# Design review: a minibinder for a Hydrotalea DoxX family protein

The target was a DoxX family protein from Hydrotalea.

Target sequence: MTVLYVAAGINHFLQPRIYIKIMPFYFPAKKFLNIAAGIAEITLGIALYFDETRYWAAWIIMAMLTSFFPVHIHMQQLAPFKMGKFTITKQLAFIRTLLQFVLIYWAYTFTR

Starting binder: GPPPQPPAAAALEEILVPLMIYAVVMDPRYEEREERGELSEEEREEEEYLLSIGYFAIFIAMN

Modelled complex:
């Protein structure tokens, strides 16, 4: 789980446009939110690795993933759209929203 | 050290992360080569396919 979150977090800085594109119009300071999310994902991913911080990192990750649901809803409304060379359909956006629950459960297993 | 992950979770990281890295690294290089006309039709189709797979991995993993 650590590698996935660190890699995803780093991408917020390498490809910021794809993250800003999917943010709802009512999000303030989209560039700042993108940077904050990237930093959070990197730090929480690392924190999952160590026994001393894993429990709290897992709970904070679950809260963070839950807070991302408005972005996933916006992707559902925006679809179809292109992400680089790949086209996101409404079906894929819906499936990705369902996957968010799986990711929350996966983080929960790190509290156990 | 971290607790062991289920095999499916480990496979997810082992497959998605390299594909994500490919898209991030190769997309700018692809755009430069295409602008200079350095790609044949076959090379363009192959690279767009590989890039699309990489962006799919990003979509799955992105938060």
């Amino acid at each position: 789980m650590t590698v996935l979150y660190v890699a995803a977090g780093i991408n917020h800085f390498l490809q910021p446009r794809i993250y800003i594109k999917i943010m709802p119009f009512y999000f303030p300071a989209k560039k700042f939110l993108n940077i904050a999310a990237g930093i959070a994902e990197i730090t929480l991913g690392i924190a999952l690795y160590f026994d001393e911080t894993r429990y709290w990192a897992a709970w904070i990750i679950m809260a963070m993933l839950t807070s991302f649901f408005p972005v996933h809803i916006h992707m559902q409304q925006l679809a179809p759209f292109k992400m680089g060379k790949f086209t996101i359909t409404k079906q894929l956006a819906f499936i990705r929203t369902l996957l968010q629950f799986v990711l929350i459960y996966w983080a929960y297993t790190f509290t156990r | 050290g971290p607790p062991p992950q289920p095999p499916a979770a480990a496979a997810l990281e082992e497959i998605l992360v390299p594909l994500m890295i490919y898209a991030v690294v190769m997309d700018p290089r692809y755009e430069e080569r295409e602008e200079r006309g350095e790609l044949s039709e076959e090379e363009r189709e192959e690279e767009e396919y590989l890039l699309s797979i990489g962006y799919f991995a990003i979509f799955i993993a992105m938060n």

Every structure and every statement about binding here came from computed predictions, and none from measurement.

## The binder's two helices

Round 1 changed Val17 to Ile in the binder's first helix, and predicted affinity roughly matched that of the reference, which was the starting design. That design had no reliable placement on the target. Ile17 lay against the target's Val3 and Leu4, a natural setting for a branched hydrocarbon, but the change was not kept.

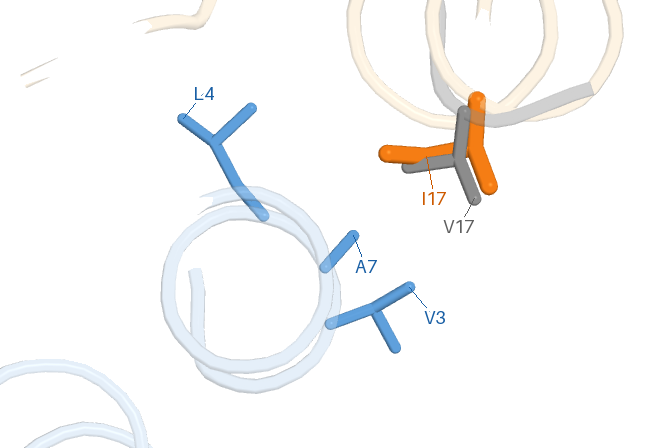
Binder Val17 to Ile beside target Val3, Leu4 and Ala7, with the old side chain in gray, the new one in orange and the target's residues in blue. These views use one predicted model apiece and draw its polar contacts as dashes; the description keeps to bonds found in a majority of the models.

Round 2 combined Phe59 to Trp with Ala61 to Lys, and binding was expected to fall. The changes put a larger ring and a positive charge near the end of the second helix. With neither design placed convincingly, no contact explained the loss, and both changes were dropped.

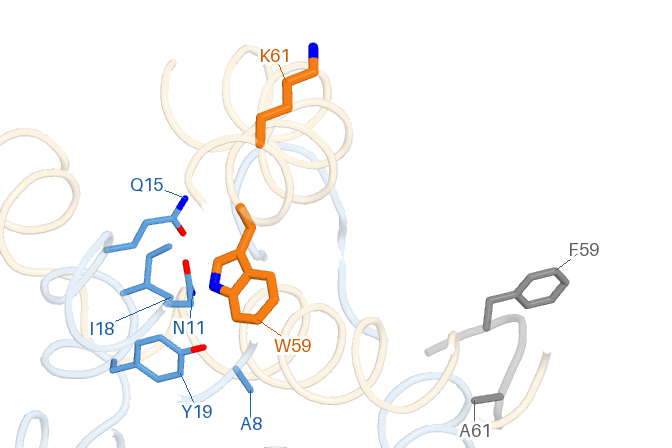
Phe59 to Trp and Ala61 to Lys near target Asn11, Gln15, Ile18 and Tyr19, with the old binder laid onto the new pose.

In round 3, grafting Ala61 to Val onto the reference left its predicted grip about the same. Val61 touched the target's Leu4 and Ala8, a nonpolar match that brought no clear benefit, so alanine stayed.

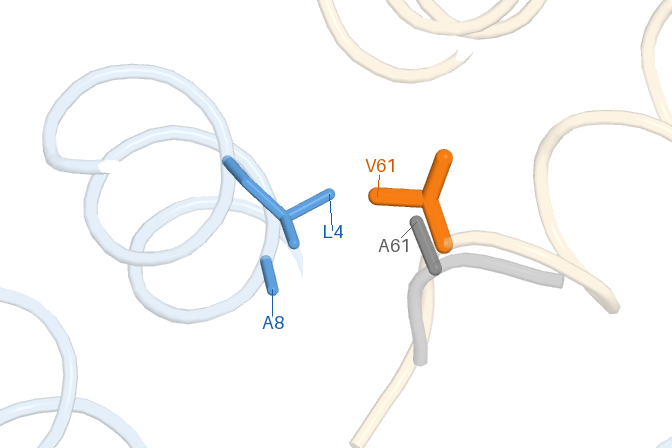
Ala61 to Val beside target Leu4 and Ala8.

Round 4 tried Val24 to Ile, and the computed strength of binding persisted. This added one carbon to a first-helix side chain, but the binder's position remained uncertain and valine was retained.

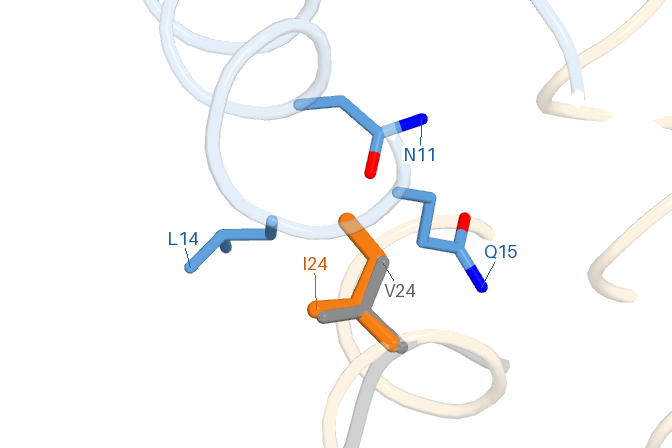
Val24 to Ile near target Asn11, Leu14 and Gln15.

## The terminal loops and flanking helices

The round 5 mutant, Pro2 to Leu with Asp27 to Gly, was predicted to bind less avidly than the reference. It lost a rigid residue from the N-terminal loop and a charge from the first helix, where glycine is generally destabilizing. No dependable pose showed which mattered, and the pair was discarded.

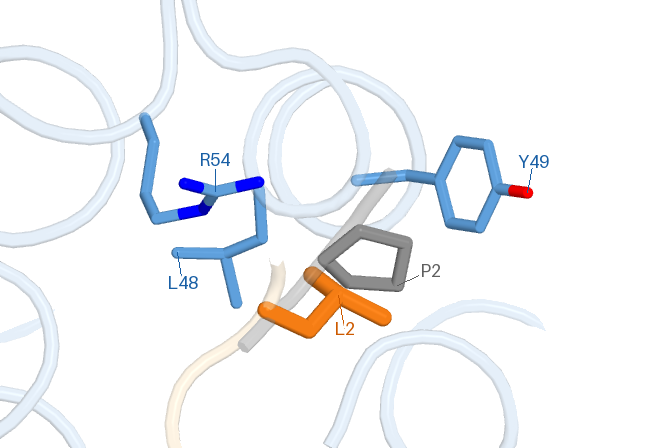
Pro2 to Leu near target Leu48, Tyr49 and Arg54.

In round 6, the Pro3 to Ile variant was expected to show binding on par with the reference. A hydrophobic side chain and a freer backbone in that loop did not settle the binder onto the target, and Pro3 remained.

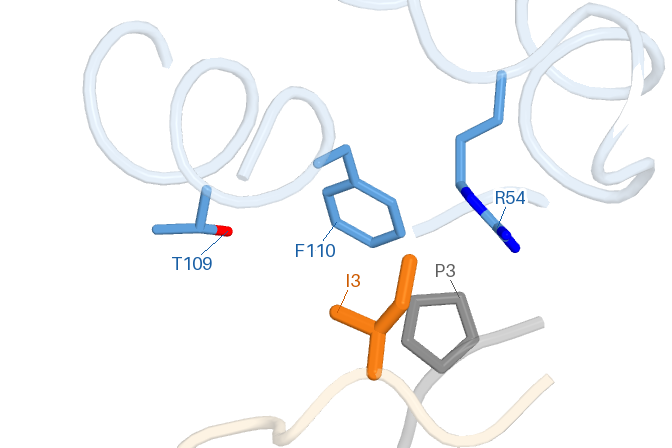
Pro3 to Ile near target Arg54, Thr109 and Phe110.

Round 7 paired Asp27 to Glu with Met62 to Gln, and predicted affinity decreased. One change lengthened an acidic side chain, while the other made the C-terminal tail more polar. The docking was too uncertain to supply a reason, and neither was adopted.

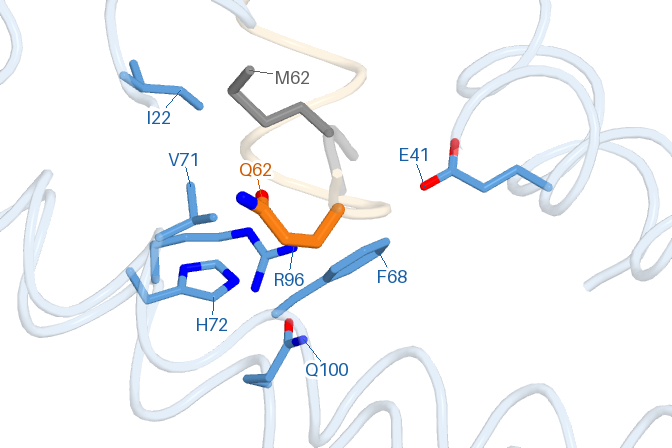
Met62 to Gln among target Ile22, Glu41, Phe68, His72, Arg96 and Gln100.

For Gly1 to Ile with Glu31 to Gln, in round 8, the model expected binding to fall. The first residue gained bulk and the first helix lost a negative charge. There were no trustworthy contacts to compare, and the reference stood.

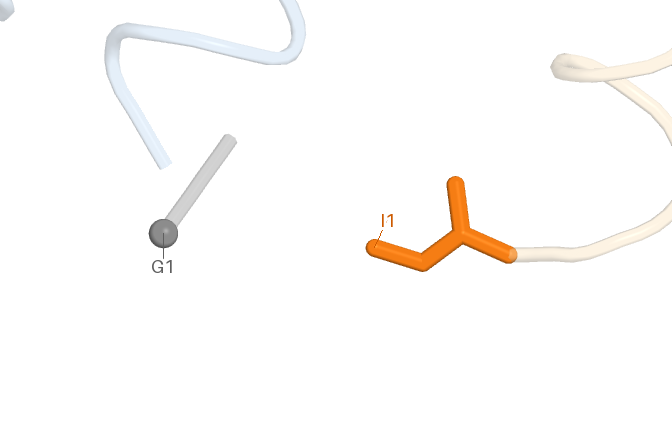
Gly1 to Ile, with the old binder laid onto the new pose and no target residue close enough to draw.

Introducing Ser52 to Gln in round 9 left the modelled grip essentially unchanged. A longer polar side chain on the second helix produced no clear binding mode, so serine stayed.

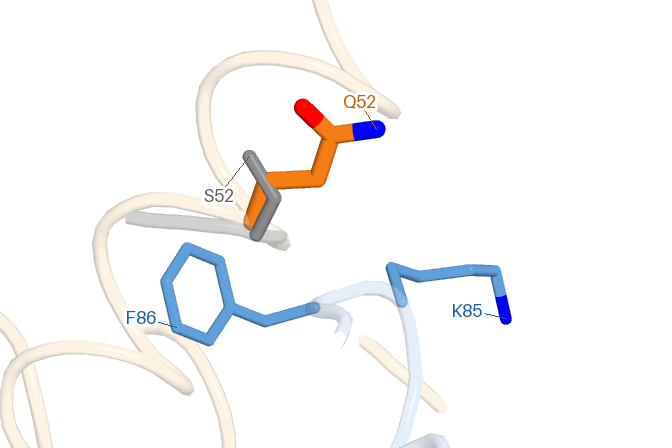
Ser52 to Gln near target Lys85 and Phe86.

Round 10 brought Gly1 to Ser together with Met62 to Ile, and the predicted strength of binding shrank. A hydroxyl appeared at one end of the chain and a branched side chain near the other. The complex was still poorly defined, leaving the cause open, and the pair was set aside.

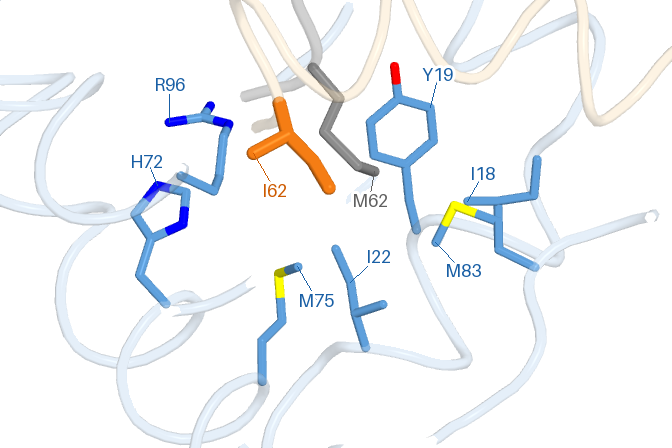
Met62 to Ile among target Ile18, Tyr19, Ile22, Met83 and Arg96.

The round 11 mutant, Leu51 to Lys with Ser52 to Ala, was expected to bind less avidly than the reference. These neighbours on the second helix gained a positive charge and lost a hydroxyl, respectively. Their effects could not be separated or tied to a contact, and neither was kept.

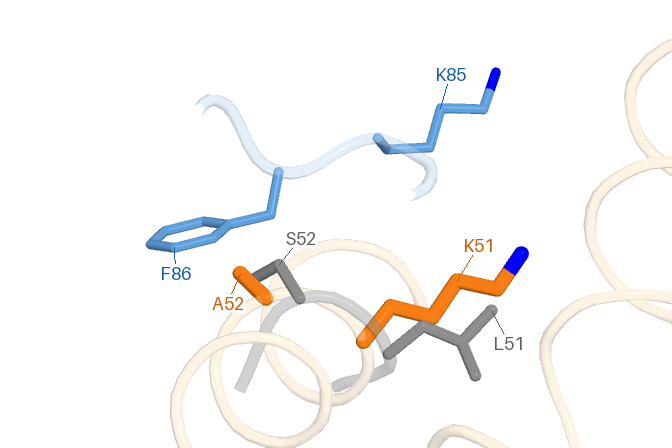
Leu51 to Lys and Ser52 to Ala near target Lys85 and Phe86.

In round 12, the Leu12 to Ile variant was predicted to bind about as well as the reference. This first-helix isoleucine had no consistent partner on the target, which may be why moving the branch point mattered so little. Leucine was retained.

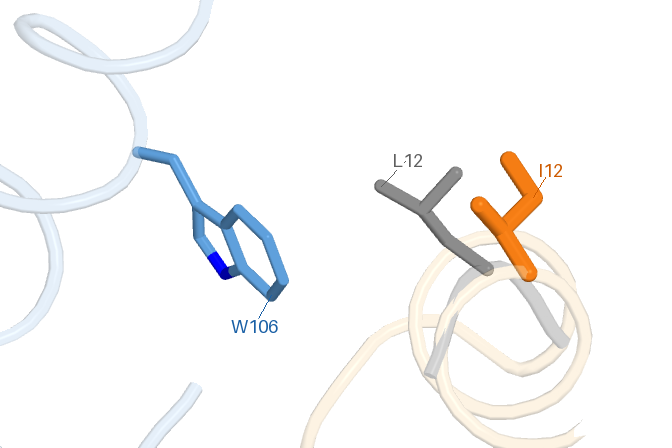
Leu12 to Ile near target Trp106.

## The second helix and the C-terminal tail

Round 13 changed Tyr55 to Leu, and computed affinity decreased relative to the reference. The second helix lost both an aromatic ring and a hydroxyl, though without a reliable pose neither loss could be linked to a target residue. Tyrosine stayed.

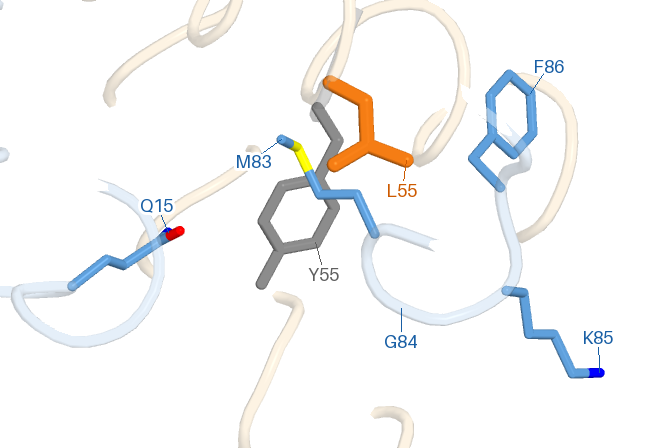
Tyr55 to Leu near target Gln15, Met83, Gly84, Lys85 and Phe86.

For Met62 to Phe, in round 14, binding was expected to fall. A stiff ring replaced a flexible chain in the tail, and the binder still had no settled position to explain the result. The change was dropped.

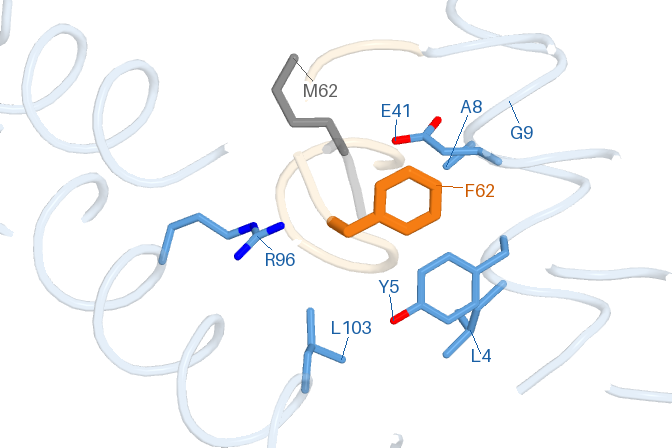
Met62 to Phe near target Leu4, Tyr5, Ala8, Glu41, Arg96 and Leu103.

In round 15, grafting Asn63 to Met onto the reference greatly improved its predicted grip. The binder now took up a well-defined pose, with Met63, its terminal residue, nestled among the target's Leu4, Tyr5, Glu41, Leu65 and Phe68. The backbone of Met63 hydrogen-bonded to the target's His72 and Gln100.

That pocket was largely nonpolar. Asparagine's short amide is costly to bury without partners, whereas methionine is longer, hydrophobic and able to bend to fit, so it probably supplied an anchor the binder had lacked. This variant became the reference.

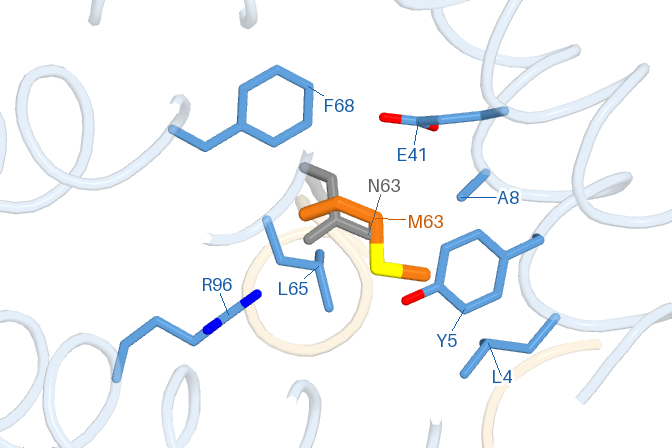
Asn63 to Met among target Leu4, Tyr5, Glu41, Leu65 and Phe68.

Round 16 tried Tyr55 to Trp, and the predicted strength of binding shrank sharply. In the reference, Tyr55 hydrogen-bonded to the target's Gln15 and rested on Met83 and Gly84. Trp55 kept the latter contacts and spread onto the target's Gln15, Ile18 and Lys85, but the hydrogen bond was gone. Further along the binder, Ile60 lost touch with target Leu99, and Met63 lost its contact with Glu41 and its backbone bond to His72.

The larger ring seemed to have disturbed the seating of the tail. Leucine had also been unfavorable here, and both replacements lacked tyrosine's hydroxyl, suggesting that this group mattered more than added surface. Tyr55 was retained.

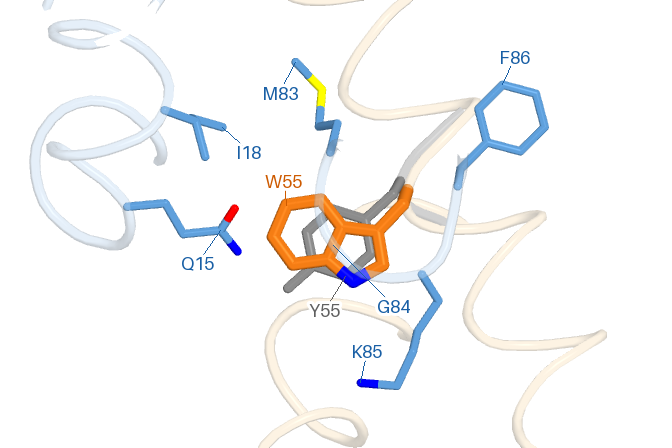
Tyr55 to Trp beside target Gln15, Ile18, Met83, Gly84 and Lys85.

The round 17 mutant, Ser52 to Val with Phe59 to Leu, was predicted to bind far less avidly than the reference. Ser52 had sat against the target's Lys85 and Phe86. Phe59 had filled a hollow lined by target Met75, Met83, Ile88, Leu92 and Arg96, and its backbone had bonded to Arg96.

After the changes, the binder could no longer be placed reliably. Leucine may have underfilled the hollow, or valine may have crowded its neighbours or strained the helix, but the round could not distinguish these. Both changes were discarded.

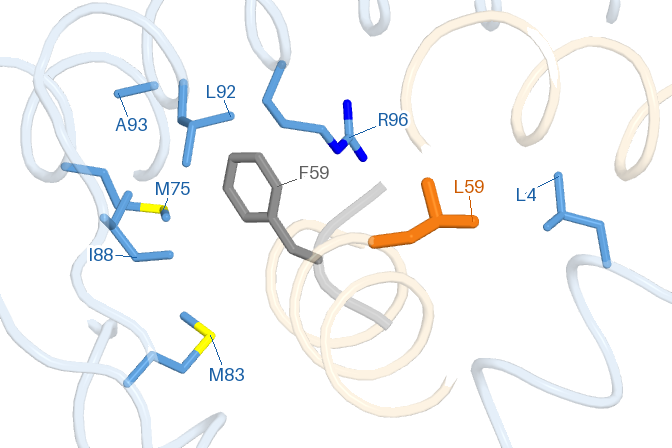
Phe59 to Leu among target Met75, Met83, Ile88, Leu92 and Arg96.

## The first helix and the chain ends

In round 18, the variant carrying Ala9 to Phe and Met62 to Ile was expected to show stronger binding than the reference. Ala9, in the first helix, had touched only the target's Trp106, while Phe9 also reached Val102 and Tyr105, an aromatic and aliphatic patch well suited to a phenyl ring. In the tail, Ile62 kept methionine's contacts with target Ile22 and Met83 and its backbone bond to Arg96, but gave up Ile18 and Tyr19.

Elsewhere, binder Leu16 met target Leu4 and binder Tyr55 met target Ile18, while Phe59 lost its backbone bond to Arg96. The wider packing at position 9 was a plausible source of the gain, but neither change was tested alone, and Ile62 had also been part of the unfavorable pair in round 10. Both changes entered the reference.

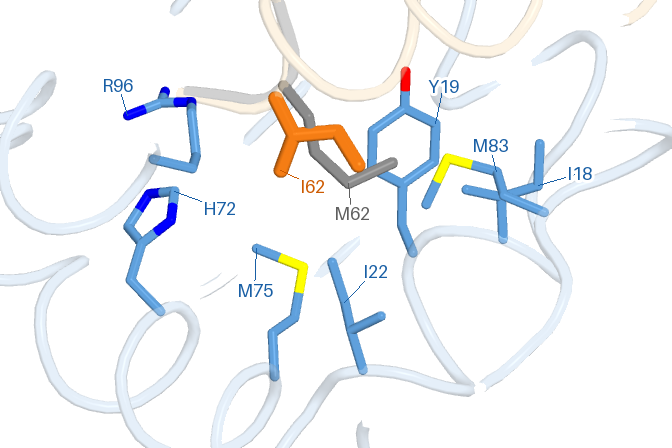
Met62 to Ile among target Ile18, Tyr19, Ile22, Met83 and Arg96.

Round 19 changed Pro2 to Glu, and predicted affinity increased relative to the reference. Pro2 had simply leaned on the target's Tyr49. Glu2 kept that contact, added packing on target Thr2 and Phe110, and hydrogen-bonded to the backbone of Met1 and Thr2 and to the Thr2 side chain. The binder's Gly1 also gained a backbone-to-backbone bond with target Tyr49.

A carboxylate suits the exposed amide groups at the start of a helix, which probably explained the gain, perhaps helped by release of proline's backbone constraint. The change was kept.

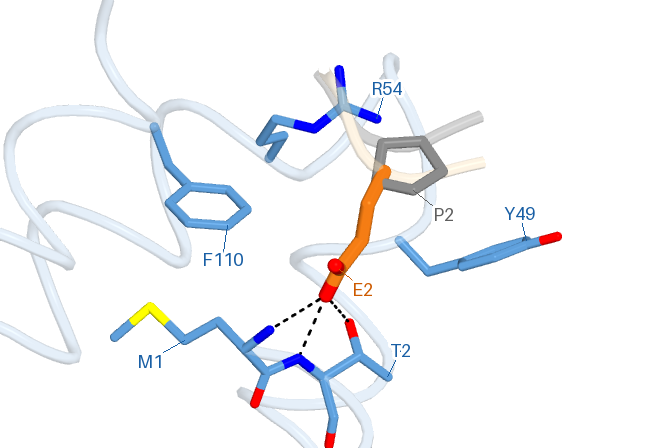
Pro2 to Glu beside target Met1, Thr2, Tyr49 and Phe110.

## The complete interface

The best design carried Pro2 to Glu, Ala9 to Phe, Met62 to Ile and Asn63 to Met. It had a confidently modelled interface and was predicted to bind far better than the starting design.

Final binder: GEPPQPPAFAALEEILVPLMIYAVVMDPRYEEREERGELSEEEREEEEYLLSIGYFAIFIAIM

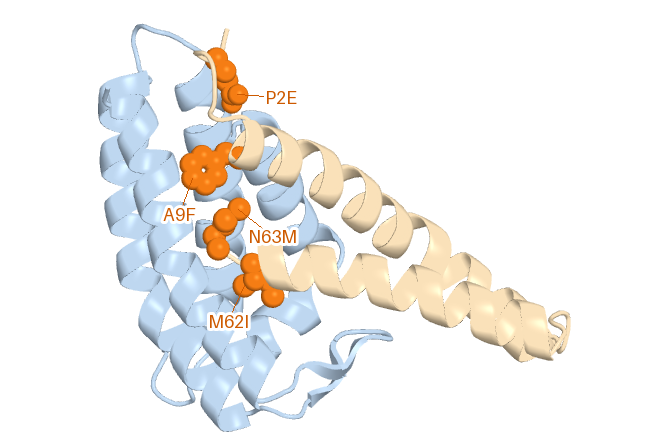
The final complex, with the target in pale blue, the binder in pale orange and the side chains that differ from the start as orange spheres.

## What the target wants from a binder

Above all, the predictions favored a flexible hydrophobic side chain at binder position 63, filling the pocket formed by target Leu4, Tyr5, Leu65 and Phe68. Around that anchor, they favored tyrosine at 55 for its bond to target Gln15, and keeping phenylalanine at 59 in the hollow by target Met75 and Leu92. Isoleucine fitted at 62, though its own benefit was unproven.

At the other end, they favored glutamate at binder position 2, facing the start of the target's first helix. Those bonds could differ if the natural protein extends beyond the sequence shown. An aromatic ring at 9, against target Val102, Tyr105 and Trp106, also looked suitable.

Other supporting contacts appeared in the final model, without proof of their individual worth. Binder Glu13 bonded to the backbone of target Met1, Val3 and Leu4, while binder Leu16, Val17, Met20 and Val24 laid a nonpolar stripe along that target helix. Binder Asp27 and Glu31 formed salt bridges with target Lys85, arguing for keeping them acidic.

The predictions argued against asparagine at 63, leucine or tryptophan at 55, and valine at 52 combined with leucine at 59. Phenylalanine at 62 was also disfavored, but that result, like the neutral swaps, came before the binder had its anchor and may not carry over to the final pose.